The target is a DNA-binding helix-turn-helix protein from Bacillota, possibly a single domain of it: MPLENIQTIFDNKLKDPQYKESYLKEKAMLASAVAITKAREAAGLTQRELAERSGVPQSTIARIERGYNTSIDTLSKIAFALNKRVKISFI

The starting binder is a 121-residue nanobody: QLQLVETGGGLVKPGGSLRLSCVVSGFSIPDEGFAWVRQAPGKELEWVSSILASTGSTYYEDSVKGRFTISTDNAKNTLYLQMSSLKPEDTAVYYCARAFRPIGTDFADLWGQGTQVTVSS

Backbone model:
Amino acid sequence: MPLENIQTIFDNKLKDPQYKESYLKEKAMLASAVAITKAREAAGLTQRELAERSGVPQSTIARIERGYNTSIDTLSKIAFALNKRVKISFI
Amino acid sequence: QLQLVETGGGLVKPGGSLRLSCVVSGFSIPDEGFAWVRQAPGKELEWVSSILASTGSTYYEDSVKGRFTISTDNAKNTLYLQMSSLKPEDTAVYYCARAFRPIGTDFADLWGQGTQVTVSS
């Protein structure tokens, strides 16, 4: 590898629109995972308990909390089980 | 203003231990994912370990499982890599990074400057 700073390498990757799109997608999925984990823990629920209340498989909840993709339908079931609502904003 | 600074590297004999620290500035650890990534001389970047602080989930590359432990200390806003049973093959510059995937080197958007670990007799 060249003796470039690693941060500079990443910054240059962000100039590629395809990479930037993927990067922003990954950030959004992690943000969703964090929000769900925090709401579940604030409610005092395990992943299994949330699965029982929401009707969403426990394995699906585990994947979502690891940052994997999900549907608005699944998010809505989880939010309802936590006495929350899903708010969508484009920024 | 956002910054990651690694410390704790050094020279150690095979079988020894080191604890690397990554001090996080400008944002809080509990909402983020982090990785340790290393680069050995003449080699490409190699993912070592990750933690998703929100879930406490940890992930390890096969060659370091059982020897390395990733952790966080929220009060100090610091990420750690405890390394034990060190081998010459662990010699590398170690970087911490804020990462958006639990495995691999892709999609890390903030990197430290690195700390050198040398394992030699």

The site is mostly helical. The nanobody's CDR3 loop lies against target residues Q7, F10, Y19, S22, Y23, E26, K27 and L30. CDR1 and CDR2 reach the target's V34, T37, K38 and R66, while the framework meets its I6 and Q7. Numbering is sequential along each chain, with no antibody scheme, and all substitutions are in the binder. Every structure and outcome here is computed rather than measured. Each design is built from, and compared with, the best so far, called the incumbent.

Summary for S54Q+R101N: a predicted setback. In the incumbent, S54 of CDR2 rests against target V34, and R101 of CDR3 forms a salt bridge with target E26. Asparagine is shorter than arginine and uncharged, so losing that pairing is a plausible cause. The variant cannot be placed reliably, however, and either substitution could contribute.

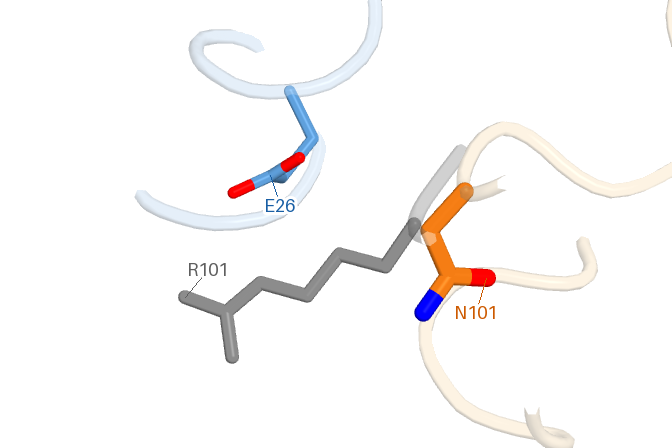
R101N beside target E26, with the old side chain gray, the new one orange and the target residue blue. In every panel, a dashed line is a polar contact in that particular model; the text follows the consensus of the predictions, so the two can differ.

The Y59W+A108L variant is expected to bind more tightly than the incumbent, and replaces it. Binder position 59, in CDR2, lies against target R66 before and after, and tryptophan may offer the arginine's charged group a broader aromatic face. In CDR3, leucine only grazes target F10, as alanine does. The two effects cannot be separated.

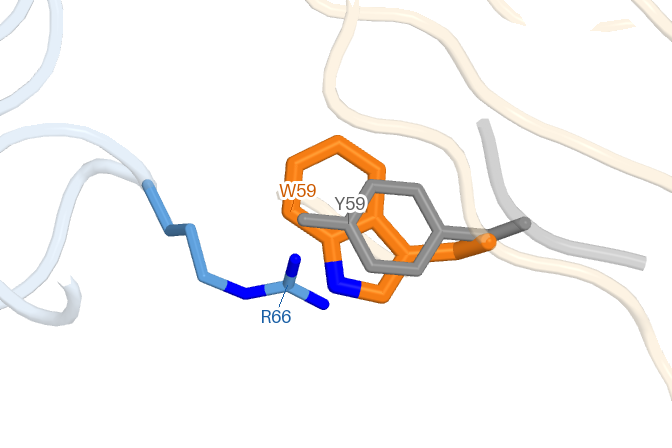
Y59W next to target R66.

Relative to the incumbent, R101A+D109S is predicted to bind far worse. Both substitutions remove CDR3 charges. Binder R101 pairs with target E26, while binder D109 sits against target F10 and Y23, hydrogen-bonds to that tyrosine and has a backbone hydrogen bond with target Q7. No dependable pose emerges, but the shorter replacements probably cannot reach the same partners.

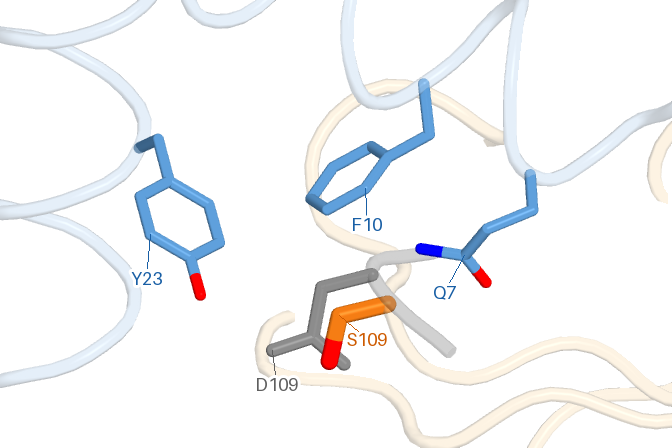
D109S with target Q7, F10 and Y23.

Summary for E32Y+S57Q: a large predicted improvement, and both substitutions carry forward. In CDR2, glutamine settles against target R66, which serine hardly reaches. In CDR1, tyrosine brushes target L30, where glutamate has no stable contact. Elsewhere, binder D106 gains a hydrogen bond to target Y19, while binder D31 and L52 lose their packing against target V34 and L30, respectively. Longer reach may help, though these scattered changes suggest a wider adjustment too.

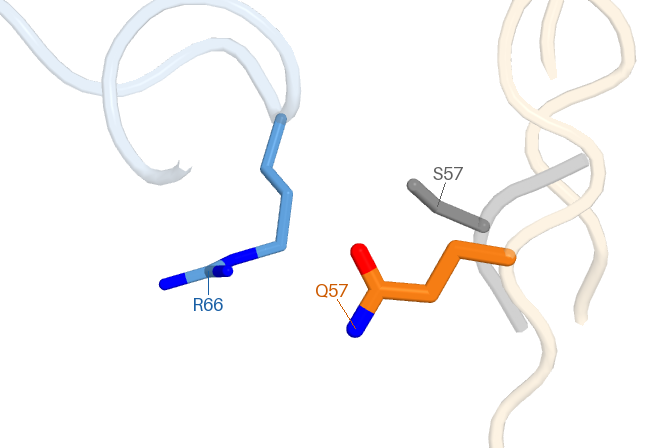
S57Q beside target R66.

The D109M+L110H variant is expected to bind far less tightly than the incumbent. Methionine lacks the carboxylate that lets binder D109 accept a strong hydrogen bond from target Y23, whereas neighbouring binder L110 only skims target Q7. That makes D109M the likelier cause, although the variant's placement is uncertain.

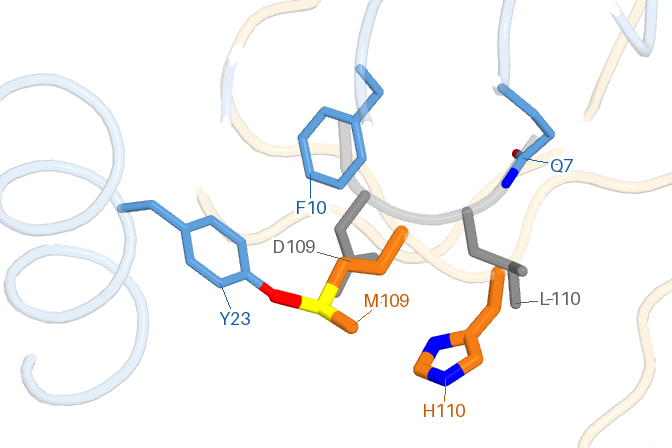
D109M+L110H near target Q7, F10 and Y23.

Relative to the incumbent, T55H+D109Y has far weaker predicted binding. Histidine replaces a CDR2 threonine that touches target T37, and tyrosine replaces the compact aspartate beside target F10 and Y23. Crowding or a lost hydrogen bond could be responsible, but there is no trustworthy pose to check.

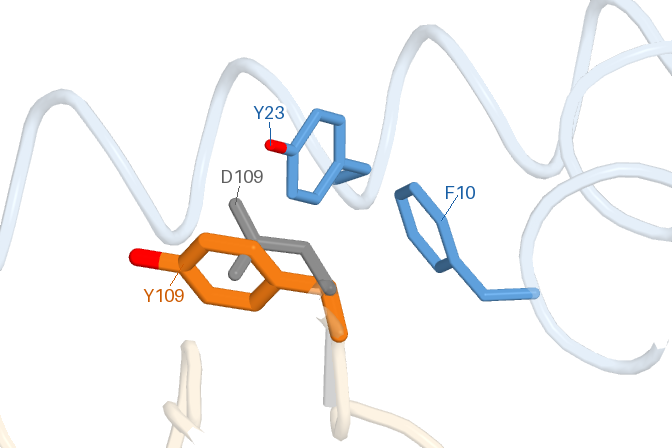
D109Y laid onto the earlier design's pose, with target F10 and Y23.

Summary for P30S+F107N: a large predicted setback. Binder P30, in CDR1, makes only glancing contact with target V34 and K38. Binder F107, in CDR3, nestles among target Y19, S22, Y23 and E26, with a backbone hydrogen bond to that Y19. The new contacts are unresolved, but a small polar amide probably cannot cover the surface that the ring does.

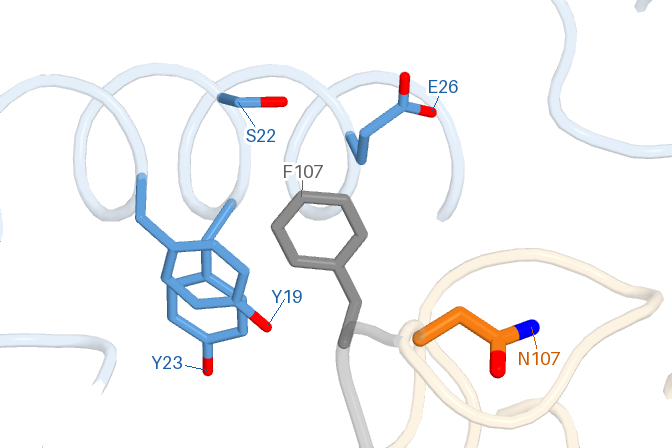
F107N among target Y19, S22, Y23 and E26.

The R101A+F107N variant is modelled to bind far less tightly than the incumbent. It removes both the charge that pairs with target E26 and the ring lying along the same helix. The prediction settles on no clear arrangement, consistent with CDR3 losing two neighbouring holds.

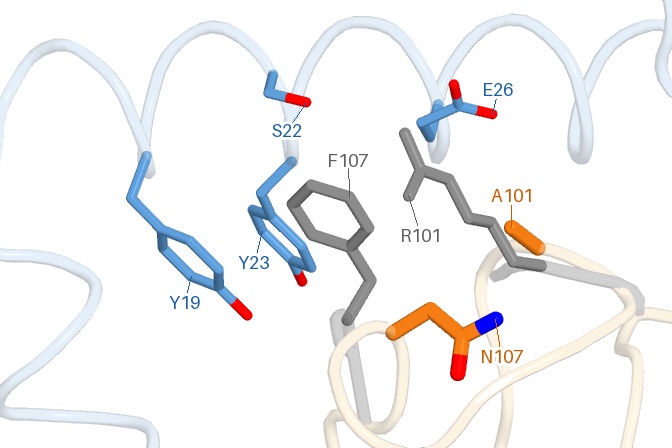
R101A+F107N with target Y19, S22, Y23 and E26.

Relative to the incumbent, F100N+L108T is predicted to bind worse. Binder F100, in CDR3, spans target Y23, E26, K27 and L30. Asparagine keeps only the target's E26 and K27, although binder L52 regains contact with target L30. Threonine, like leucine, just brushes target F10, so the missing ring seems the better explanation.

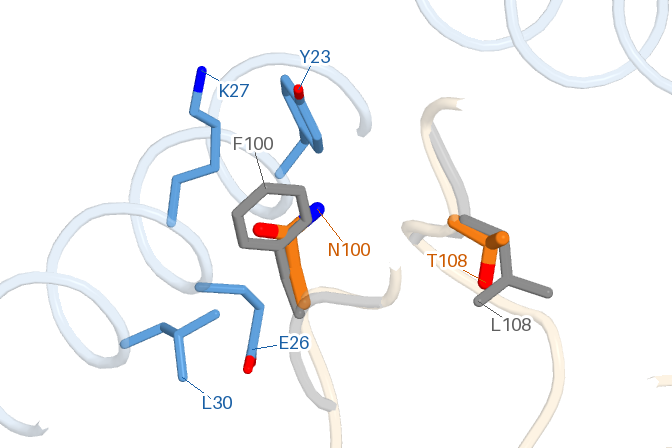
F100N+L108T with target Y23, E26, K27 and L30.

Summary for A53G+F107Y: a predicted improvement, giving a new incumbent. Tyrosine preserves the ring's contacts with target Y19, S22, Y23 and E26, as well as the backbone hydrogen bond. Binder position 53, in CDR2, has no lasting target contact as either alanine or glycine. The contacts do not explain the gain.

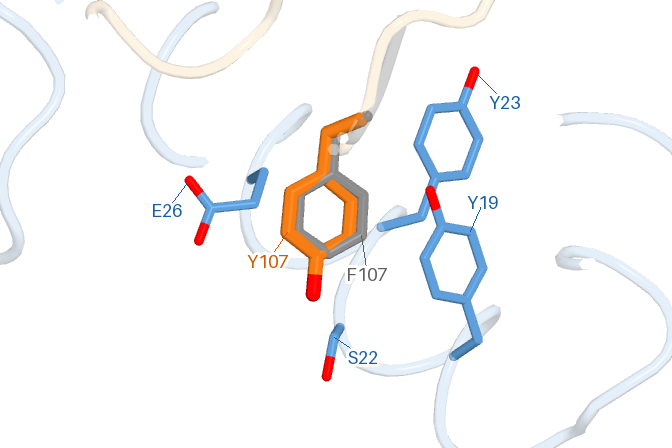
F107Y against target Y19, S22, Y23 and E26.

The Q57I+Y107N variant is expected to bind far less tightly than the incumbent. Asparagine again removes the ring beside target Y19 and Y23, while branched, nonpolar isoleucine replaces the glutamine at target R66. With no reliable pose, either loss is a reasonable suspect.

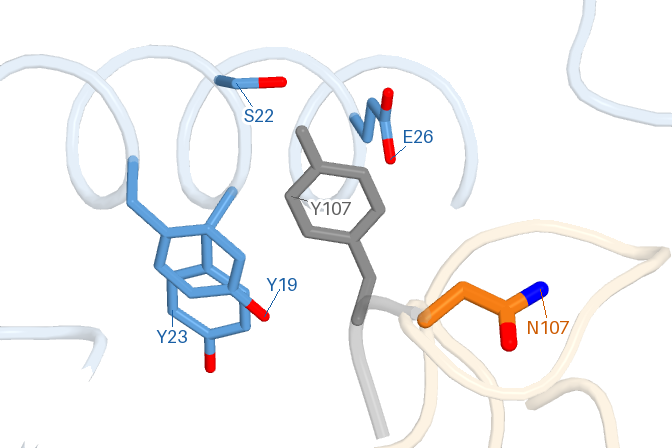
Y107N beside target Y19, S22, Y23 and E26.

Relative to the incumbent, Q57L+P102A is predicted to bind far worse. Leucine is close to glutamine in size but offers target R66 no polar group. Binder P102 has no steady target contact, yet its rigidity may help shape CDR3. Both ideas remain inferences, since the variant's position is poorly defined.

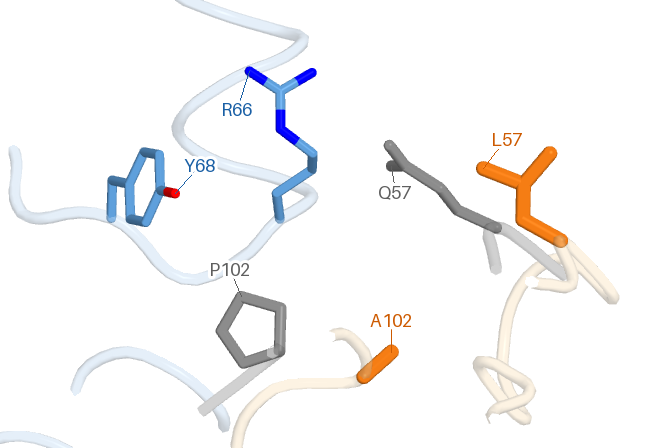
Q57L+P102A with target R66 and Y68.

Summary for Q57Y+D109L: a large predicted setback. A bulky ring replaces the glutamine against target R66. Leucine resembles aspartate in shape, but its side chain cannot hydrogen-bond to target Y23. Shape alone may therefore be insufficient there, though no convincing complex is available to apportion the loss.

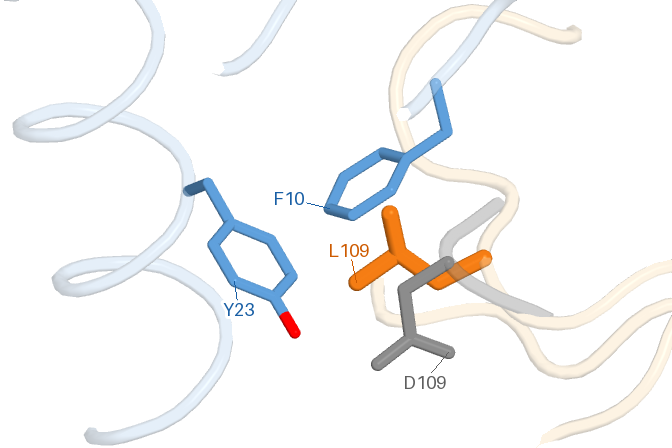
D109L overlaid on the earlier design's pose, near target F10 and Y23.

The L108F+D109L variant is expected to bind far less tightly than the incumbent. Here binder Q57 stays, and phenylalanine enlarges a side chain that only grazes target F10. The pose is again uncertain. A second large loss with a different partner points toward D109L, without isolating it.

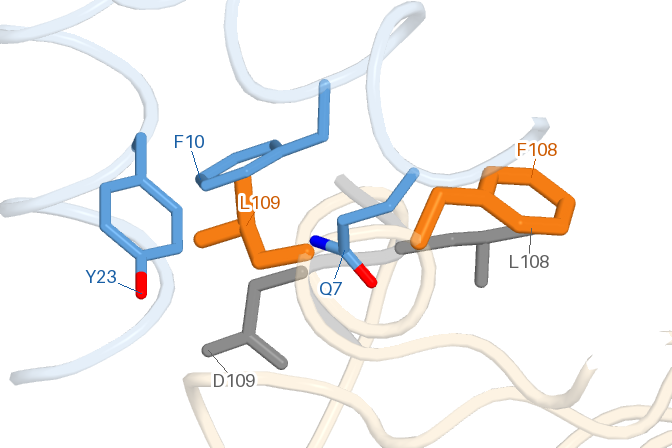
L108F+D109L laid onto the earlier design's pose, with target Q7, F10 and Y23.

Relative to the incumbent, F100I+R101L has far weaker computed binding. Isoleucine retains contact with target Y23, E26 and K27 but loses target L30. Leucine still lies against target E26, without the salt bridge. Simply touching this glutamate appears to be a poor substitute for complementing its charge, although the lost ring may also count.

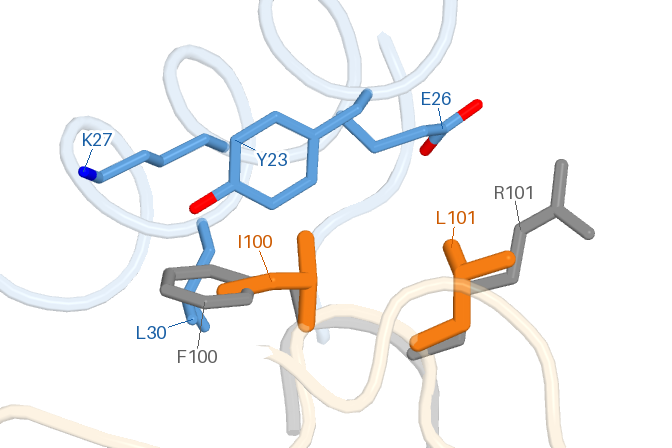
F100I+R101L against target Y23, E26, K27 and L30.

Summary for F100Y+D109S: a large predicted setback. Tyrosine keeps all of phenylalanine's partners, but serine scarcely reaches target Y23 and gives up the hydrogen bonds and the contact with target F10. Binder W111 now meets that F10, while binder D106 loses its hydrogen bond to target Y19. This pattern implicates mainly D109S.

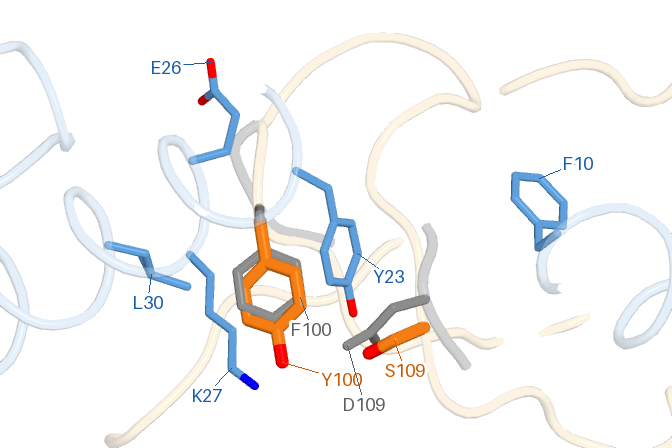
F100Y+D109S with target F10, Y23, E26, K27 and L30.

The R101G+L110D variant is modelled to bind far less tightly than the incumbent. Glycine leaves only faint contact with target E26, and aspartate loses leucine's light touch on target Q7. Binder D106 and D109 also lose their hydrogen bonds to target Y19 and Q7, respectively, suggesting a disturbance along CDR3 beyond the missing salt bridge.

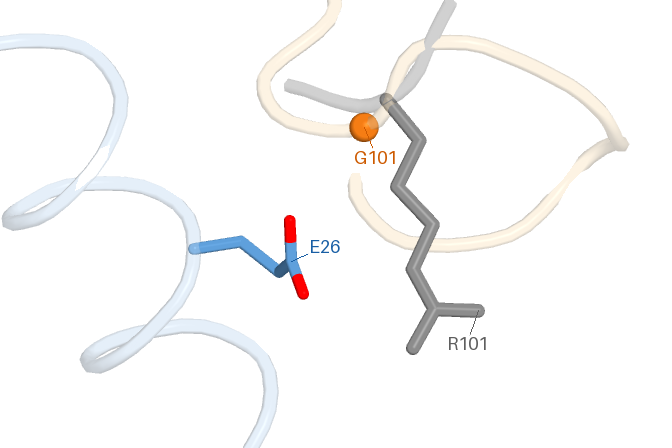
R101G next to target E26.

Relative to the incumbent, A99V+F100R is predicted to bind far worse. Valine enlarges a CDR3 alanine that just reaches target L30, and arginine brings a positive charge to where the ring meets target K27. Crowding and repulsion are both plausible, but the variant cannot be positioned with confidence.

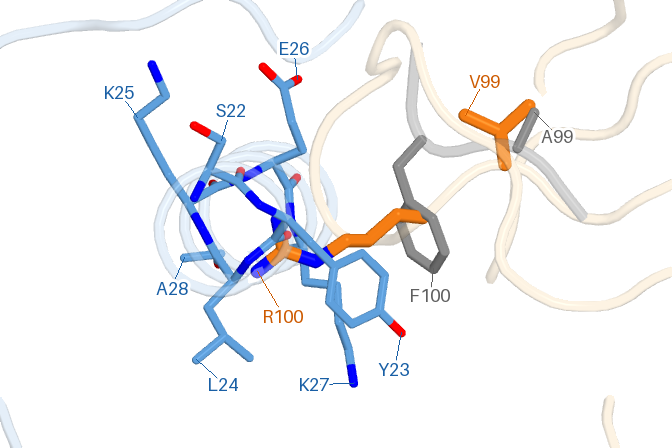
A99V+F100R overlaid on the earlier design's pose, along target residues S22 to A28.

The best design overall is the start with E32Y+A53G+S57Q+Y59W+F107Y+A108L. It is predicted to bind far better than the starting nanobody, and its modelled interface is confident.

Its sequence is: QLQLVETGGGLVKPGGSLRLSCVVSGFSIPDYGFAWVRQAPGKELEWVSSILGSTGQTWYEDSVKGRFTISTDNAKNTLYLQMSSLKPEDTAVYYCARAFRPIGTDYLDLWGQGTQVTVSS

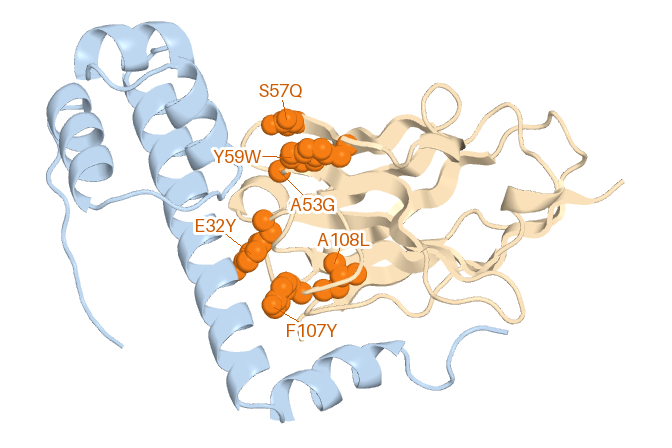
The final complex, with the target pale blue, the binder pale orange and side chains that differ from the start as orange spheres.

The predictions favor a binder whose CDR3 combines aromatic cover with well-placed charges. They prefer phenylalanine at binder position 100, across target Y23, E26, K27 and L30, and a ring at 107, tyrosine in the best design, against target Y19, S22, Y23 and E26. Alongside these, they favor binder R101 for its salt bridge with target E26 and binder D109 for its hydrogen bond to target Y23. At target R66, the preferred combination is glutamine at binder position 57 and tryptophan at 59.

Supporting contacts surround this core in the final model. Binder D106 pairs with target K13 and hydrogen-bonds to target Y19, binder D31 pairs with target K38, and binder S54 meets target V34 and T37. Framework residues L45, V93, Y95 and W111 together cover the target's P2, I6 and Q7.

The predictions disfavor designs that remove the charge at binder position 101 or 109, give up the ring at 100 or 107, or put isoleucine, leucine or tyrosine at 57. Because every design changes two residues at once, these preferences are inferences, firmest where the same loss recurs with different partners.